The target was a DUF4138 domain-containing protein from Flavobacteriaceae.

Target sequence: MLKSSFERIKTKRKKGIKIQLQKMVYNTSEVYLVIEIKNRSGIDFEIDYLNVYRTNGNNKRKASYQRLGQEVIYKHKTPETIVNGRSQRFIYVLPKFVLGDNEKLVLELKETNGSRKIIL

Starting minibinder: SNYFSSPEEERSAKILLPELASRINELLGLNITKKEAERIAEKMFKRGWSSADVIAAFLDAIQIAEKLNQ

Backbone model:
Amino acid sequence: MLKSSFERIKTKRKKGIKIQLQKMVYNTSEVYLVIEIKNRSGIDFEIDYLNVYRTNGNNKRKASYQRLGQEVIYKHKTPETIVNGRSQRFIYVLPKFVLGDNEKLVLELKETNGSRKIIL
Amino acid sequence: SNYFSSPEEERSAKILLPELASRINELLGLNITKKEAERIAEKMFKRGWSSADVIAAFLDAIQIAEKLNQ
């Protein structure tokens, strides 16, 4: 199935951090992700990484569960730190891909030198 | 250089937004030039929009235009 562009809003909240995928838009050979992170945790959140994966479903405990990392070719306004009480909106650009009917896009956000990991 | 306060703002105005405007042109039959896209970005920056917000607005326009062509 070929998709040109579609709006998706996915939100995950964990330990005072909210991450939101606000839009996923195709433009010729690329996919643009509009992402926002809000920090209400009481301490600054230093980003170690924010990775993008395609997965074959939601059930991480299935033996057949797999996730494939997606290359991010350009990051626009990506914050290094989300100051406590603030939110930041930024853009990831990836090479065009087509999700299969049983695939989902997953974002994994990890804190530097800390235990906070949020999967959206 | 000029109006842009960061390399990210400059890249958005001179490279990314013209590419998105080209897509908008295709979908709506418009003729937004690269210079016009840059000028639009400059006006939005002067109004306090972040470059990420400006890119998101152009992406909104693409999504709307695609729905109109469906």
């Amino acid at each position: 199935m070929l998709k040109s562009s579609f709006e998706r809003i996915k939100t995950k909240r964990k330990k005072g951090i909210k991450i939101q995928l606000q839009k996923m838009v195709y433009n010729t050979s690329e996919v643009y992700l509009v992402i926002e992170i809000k920090n209400r945790s009481g301490i600054d959140f230093e980003i170690d990484y924010l990775n993008v994966y395609r997965t074959n479903g939601n059930n991480k405990r299935k033996a057949s569960y797999q996730r494939l990392g997606q290359e991010v070719i350009y990051k626009h306004k990506t914050p290094e730190t989300i100051v406590n009480g603030r939110s930041q909106r930024f853009i990831y650009v990836l090479p065009k891909f087509v999700l299969g009917d049983n695939e989902k896009l997953v974002l994994e956000l990890k804190e530097t030198n800390g235990s906070r990991k949020i999967i959206l | 250089s000029n109006y842009f306060s960061s390399p990210e703002e400059e890249r958005s105005a001179k490279i990314l937004l013209p590419e998105l405007a080209s897509r908008i042109n295709e979908l709506l039959g418009l003729n937004i030039t690269k210079k016009e896209a840059e000028r639009i970005a400059e006006k939005m920056f002067k109004r306090g929009w972040s470059s990420a917000d400006v890119i998101a607005a152009f992406l909104d326009a693409i999504q709307i235009a695609e729905k109109l062509n469906q």

All structures and binding effects described here were predicted by computer rather than measured.

## Step 1: Glu8 and Glu66

The binder received p.Glu8Trp in helix 1 and p.Glu66Leu in helix 3. Glu8 had rested against target Lys77 and hydrogen-bonded to its backbone, while Glu66 had hydrogen-bonded to target Ser5. Predicted binding was far weaker, and the starting design remained the incumbent. The variant could not be placed reliably on the target. Both substitutions traded an acidic group for a hydrophobic one, and either could have been responsible.

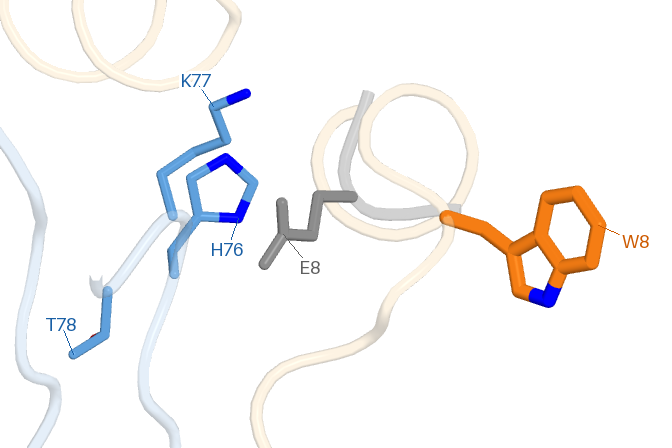
Close-up of p.Glu8Trp laid onto the earlier pose, with the old side chain gray, the new one orange, and target His76, Lys77 and Thr78 blue. In every panel, a dashed line is a polar contact in that particular model; a bond that most other predictions lack is treated as absent in the text.

## Step 2: Glu8

On its own, p.Glu8Gln removed the charge from the binder residue beside target Lys77 while preserving its shape. It came out far behind in the prediction and was dropped. No dependable complex emerged, but the result suggested that this design relied on a negative charge near that lysine.

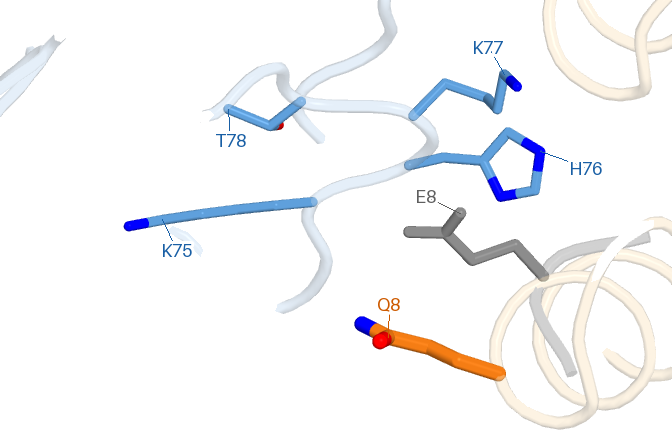
The p.Glu8Gln site beside target Lys75, His76, Lys77 and Thr78.

## Step 3: Glu19 and Leu20

In helix 1, p.Glu19Asp shortened an acid lying close to the target's like-charged Glu30, and p.Leu20Phe enlarged a residue touching target Asn27 and Tyr32. The pair was predicted to be very harmful and was not kept. Its binding geometry was uncertain. Aspartate retained the negative charge and phenylalanine may have crowded the site, but their effects could not be separated.

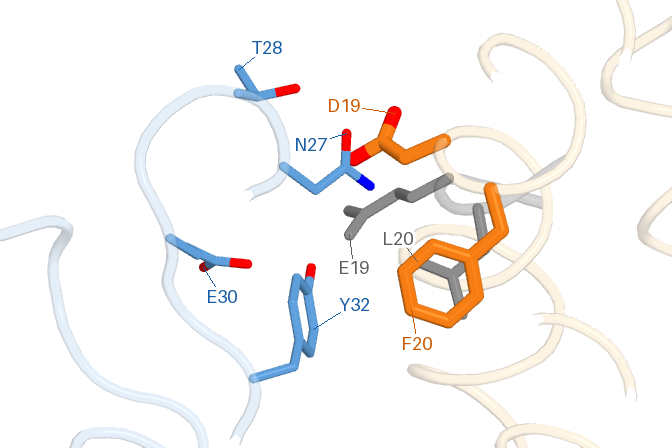
Substitutions p.Glu19Asp and p.Leu20Phe with target Asn27, Thr28, Glu30 and Tyr32.

## Step 4: Ile55 and Gln63

Helix 3 took p.Ile55Leu and p.Gln63Glu. Ile55 had sat against target His76 and Ile91, while Gln63 had touched target Val25 and hydrogen-bonded to the backbone of Phe6. Predicted binding was much weaker, so the incumbent stayed. Glutamate lacks glutamine's hydrogen-bond donor and leucine branches differently from isoleucine, but without a trustworthy structure neither explanation could be checked.

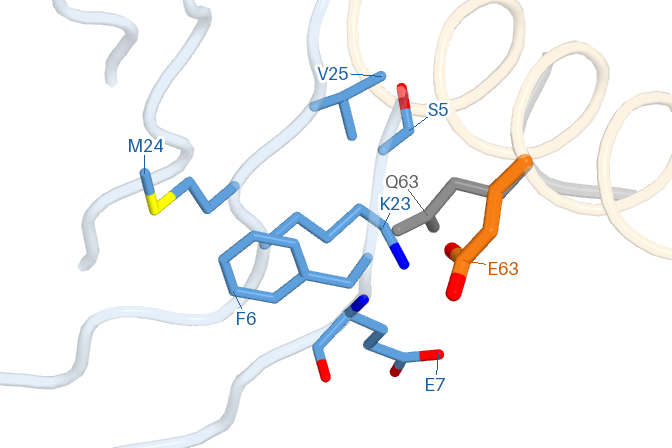
Substitution p.Gln63Glu laid onto the earlier pose, near target Phe6, Lys23 and Val25.

## Step 5: Glu66

With p.Glu66Lys, the binder's hydrogen-bond partner for target Ser5 switched from negative to positive. The variant fell far behind in the prediction and was set aside. Its contacts could not be assigned, although a positive charge may have been poorly suited to this end of helix 3.

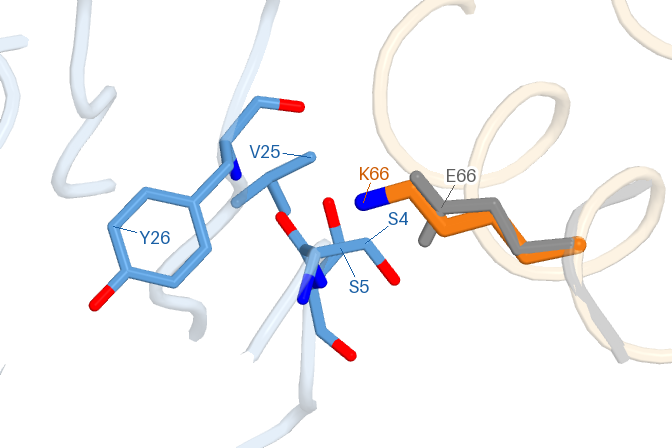
Substitution p.Glu66Lys laid onto the earlier pose, with target Ser4, Ser5, Val25 and Tyr26.

## Step 6: Val54 and Glu66

This step combined p.Val54Ile, at a helix 3 position without lasting target contact, and p.Glu66Ala, which removed the group bonded to target Ser5. Together they were predicted to be strongly harmful, and neither was retained. Again there was no reliable bound arrangement. Losing a polar side chain at position 66 was a plausible cause, though the extra bulk at 54 could also have mattered.

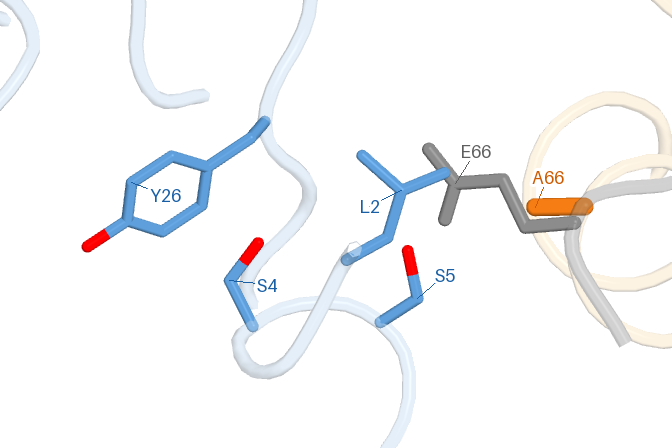
The p.Glu66Ala site with target Leu2, Ser4, Ser5 and Tyr26.

## Step 7: Glu19

The substitution p.Glu19Arg reversed the charge of the helix 1 residue near target Glu30. Predicted binding was far stronger, and this variant became the incumbent.

Arg19 formed a salt bridge with Glu30, so the gain probably came from turning repulsion into attraction. Other helix 1 contacts shifted too. Binder Glu9 gained a salt bridge to target Lys77, and binder Ser12 a hydrogen bond to target His76, while the binder's Glu8, Arg11 and Leu20 lost some packing.

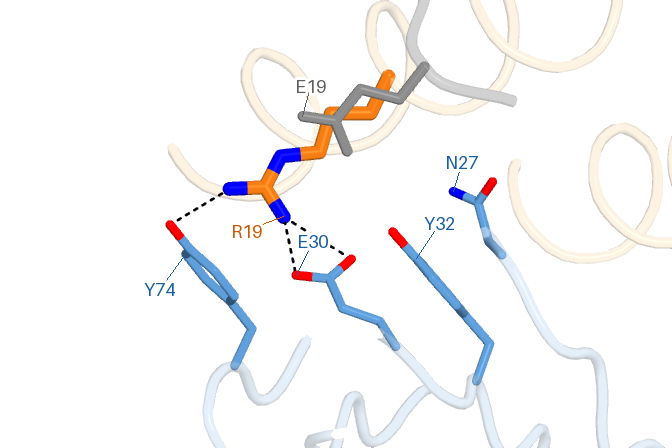
Substitution p.Glu19Arg among target Asn27, Glu30, Tyr32 and Tyr74.

## Step 8: Ala13 and Ala52

Two small binder residues grew through p.Ala13Phe in helix 1 and p.Ala52Val in helix 3. Ala13 had only grazed target His76, and Ala52 had leaned on target Arg89. The pair came out ahead in the prediction, and both were carried forward.

Phe13 now lay against His76, and Val52 reached target Lys77, Arg89, Phe90 and Ile91. The larger hydrophobic groups probably filled space that alanine had left open, outweighing some packing lost by binder Leu16 and Ala56. This step did not reveal each substitution's share.

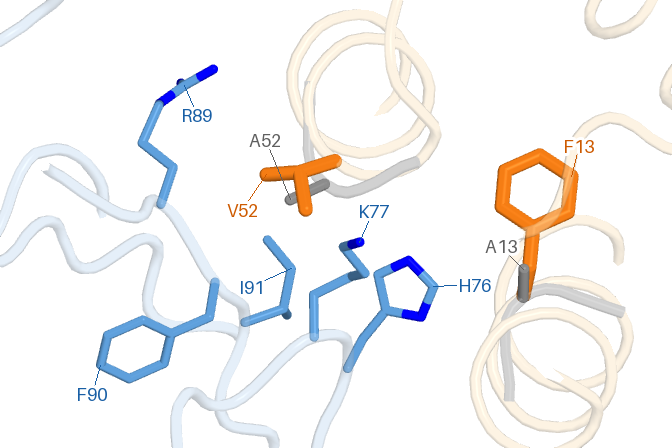
Substitutions p.Ala13Phe and p.Ala52Val with target His76, Lys77, Arg89, Phe90 and Ile91.

## Step 9: Glu9 and Ser12

Next came p.Glu9Asp and p.Ser12Gln in helix 1. Glu9 had been salt-bridged to target Lys77, and Ser12 hydrogen-bonded to target His76. Predicted binding was about the same, so the incumbent stood.

Both interactions survived. Asp9 added a backbone hydrogen bond to His76, and Gln12 reached target Lys75 and the backbone of Lys77. However, binder Phe13 lost its packing against His76, so the gains and losses may have cancelled.

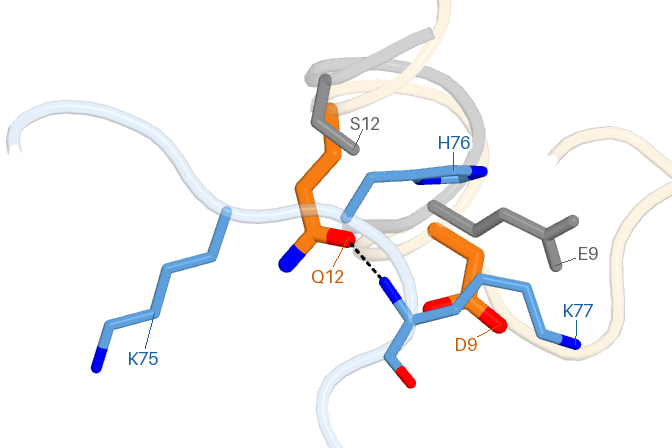
Substitutions p.Glu9Asp and p.Ser12Gln beside target Lys75, His76 and Lys77.

## Step 10: Leu16 and Ile24

Helix 1 exchanged isomers through p.Leu16Ile and p.Ile24Leu. Leu16 had nestled among target Tyr32, Tyr74 and Val93, whereas Ile24 had no consistent target partner. The pair was predicted to be harmless but brought no advantage and was not adopted. Ile16 traded Tyr74 for target His76, and Leu24 stayed out of the interface. The patch around position 16 apparently accepted either hydrophobic shape.

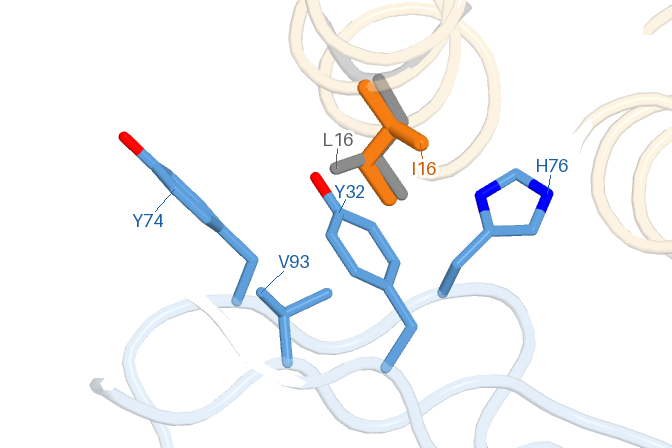
The p.Leu16Ile site with target Tyr32, Tyr74, His76 and Val93.

## Step 11: Arg23

The substitution p.Arg23Thr shortened a helix 1 residue that had rested on target Asn27. The prediction was essentially level, leaving the incumbent in place. Thr23 still touched Asn27 and also hydrogen-bonded to it, which suggested that arginine's length and charge were dispensable here.

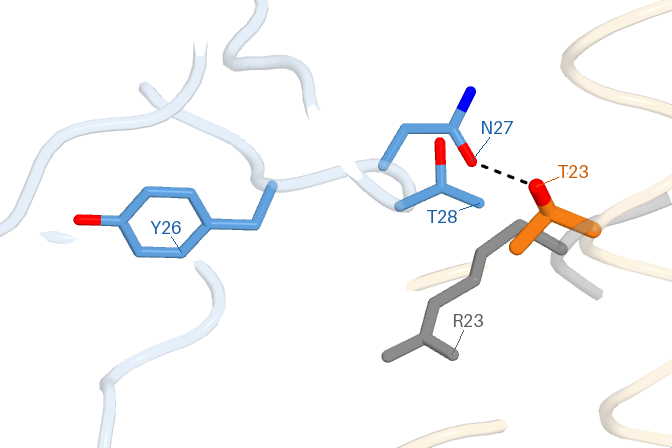
Substitution p.Arg23Thr next to target Tyr26, Asn27 and Thr28.

## Step 12: Phe13 and Ile55

Together, p.Phe13His and p.Ile55Ser made two binder residues more polar. Both had pressed against target His76, and Ile55 also against target Ile91. Predicted binding was far weaker, and the pair was discarded.

His13 and Ser55 only brushed those partners, and binder Arg19 lost the hydrogen bond and packing it had been making with target Tyr74. Reduced hydrophobic coverage around His76 was the likely cause, though it could not be assigned to either substitution alone.

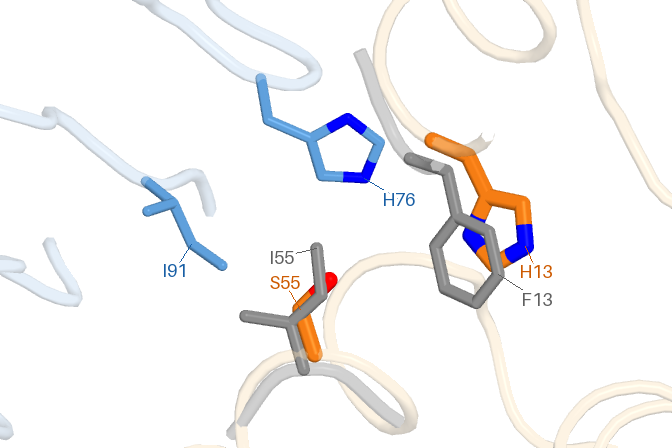
Substitutions p.Phe13His and p.Ile55Ser with target His76 and Ile91.

## Step 13: Leu16

With p.Leu16Glu, an acid replaced the binder leucine lying among target Tyr32, Tyr74 and Val93. It came out far behind in the prediction, so leucine stayed.

Glu16 hydrogen-bonded to Tyr32 but lost Val93 and sat near target Glu30, while binder Arg19 let go of Tyr74. The new bond probably could not repay the cost of placing a charge in a hydrophobic patch beside another acid.

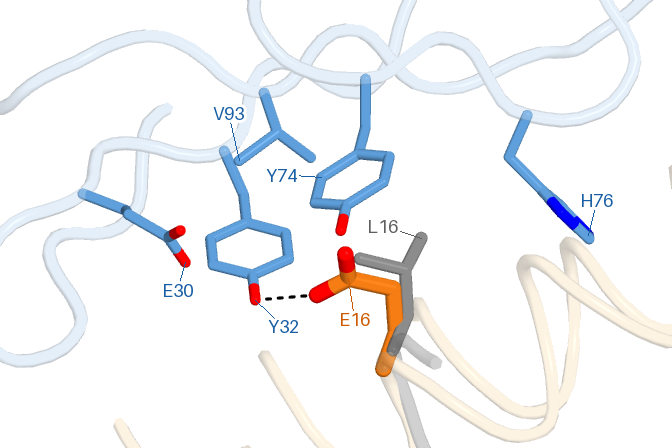
Substitution p.Leu16Glu among target Glu30, Tyr32, Tyr74, His76 and Val93.

## Step 14: Phe13

The single substitution p.Phe13Glu replaced the binder ring resting on target His76. It was predicted to be very harmful and was not kept. Glu13 made only glancing contact with His76, and binder Arg19 again lost target Tyr74. As with the variant containing histidine here, the result suggested that this spot favored a hydrophobic surface over a polar one.

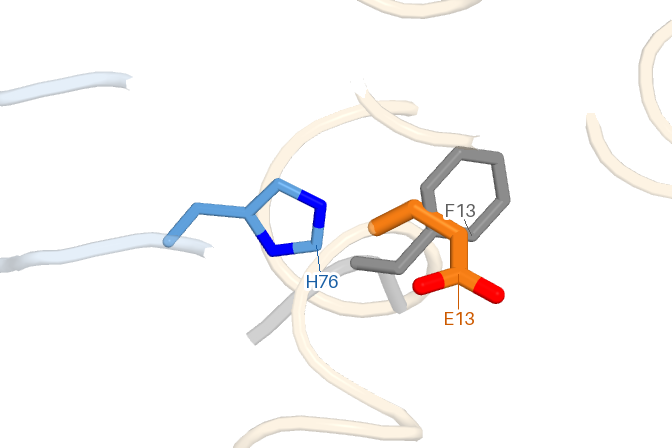
The p.Phe13Glu site facing target His76.

## Step 15: Ile55 and Ala56

In helix 3, p.Ile55Leu was paired with p.Ala56Val. Ile55 had contacted target His76 and Ile91, while Ala56 had scarcely reached target Lys23 and Arg89. Predicted binding was stronger, making this the new incumbent.

Leu55 kept the same partners, and Val56 settled against target Lys23 and Val34, although binder Val52 lost its contact with Ile91. Better filling at position 56 was a reasonable explanation, but valine was not tested alone. Leu55 had also appeared in step 4, so that loss may have reflected p.Gln63Glu or the different background.

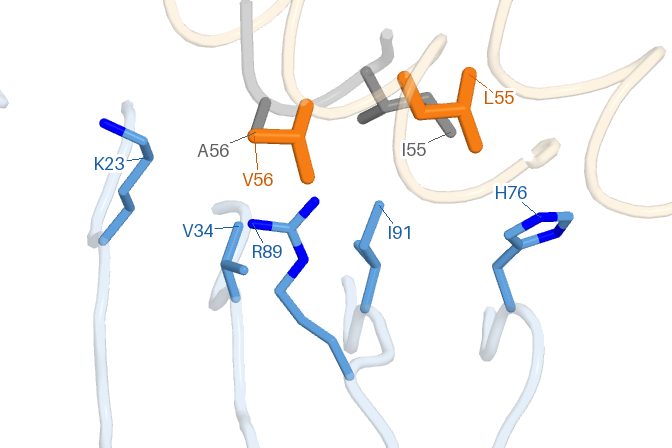
Substitutions p.Ile55Leu and p.Ala56Val with target Lys23, Val34, His76, Arg89 and Ile91.

## Step 16: Gln70

At the binder's C-terminus, p.Gln70Asn shortened a loop residue with no persistent target contact. Predicted binding hardly moved, and the incumbent was retained. Asn70 found no regular partner either, which probably explained the lack of effect.

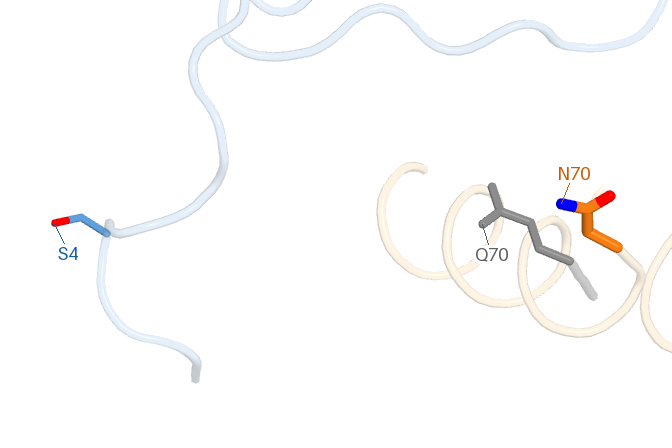
Substitution p.Gln70Asn shown with target Ser4.

## Step 17: Glu66

The substitution p.Glu66Gln neutralized the helix 3 acid bonded to target Ser5. It came out even in the prediction and was not taken forward.

Gln66 hydrogen-bonded to the backbone of target Tyr26 instead, so neither the charge nor the Ser5 bond seemed essential in this design. Glutamine may have suited the site better than leucine, lysine or alanine, or the incumbent may simply have become more tolerant than the starting design.

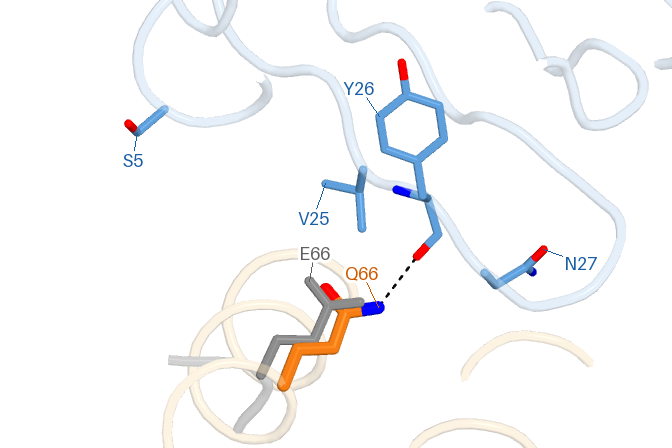
The p.Glu66Gln site with target Ser5, Val25, Tyr26 and Asn27.

## Step 18: Leu59

With p.Leu59Met, a longer, more flexible side chain replaced the helix 3 leucine lying on target Val25 and Tyr32. The change was predicted to be neutral, and the incumbent held.

Met59 kept those partners and also reached target Lys23, Val34 and Ile91, while binder Gln63 gained and binder Val56 lost packing against Lys23. The contacts did not explain why this wider reach brought no benefit.

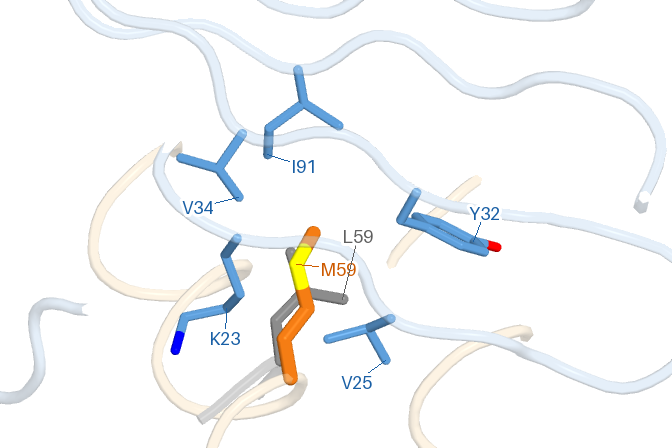
Substitution p.Leu59Met among target Lys23, Val25, Tyr32, Val34 and Ile91.

## The resulting design

The best design overall was the incumbent from step 15, carrying p.Ala13Phe, p.Glu19Arg, p.Ala52Val, p.Ile55Leu and p.Ala56Val. Its interface was modelled with confidence, and its predicted binding was far stronger than that of the starting design.

Final sequence: SNYFSSPEEERSFKILLPRLASRINELLGLNITKKEAERIAEKMFKRGWSSVDVLVAFLDAIQIAEKLNQ

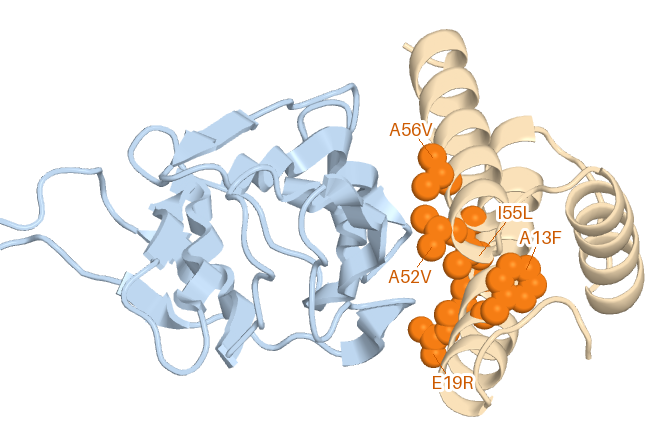
The whole final complex, with the target pale blue, the binder pale orange, and side chains that differ from the start as orange spheres.

## What this target wanted from a binder

Along helix 1, the predictions most clearly favored a positive side chain, arginine, at binder position 19 opposite target Glu30. They also favored phenylalanine at 13 against target His76, and leucine or isoleucine at 16 against target Tyr32 and Val93.

Along helix 3, they favored medium-sized hydrophobic residues over the target's strands: valine at 52 by target Arg89, leucine or isoleucine at 55 by His76 and Ile91, valine at 56 by Lys23 and Val34, and leucine or methionine at 59 by Val25 and Tyr32. The evidence for 52, 55 and 56 came only from paired substitutions.

Around this core, the best model placed binder acids at 9, 53 and 60 against target Lys77, Arg89 and Lys23, respectively, although 53 and 60 were never varied. Positions 9, 12, 23 and 66 accepted some polar alternatives, and extra contacts alone did not guarantee a predicted gain.

The predictions argued against acids at binder positions 13, 16 and 19, and against making 13 and 55 polar together. At least in the starting design, they also disfavored removing the charge at position 8 or reversing it at 66.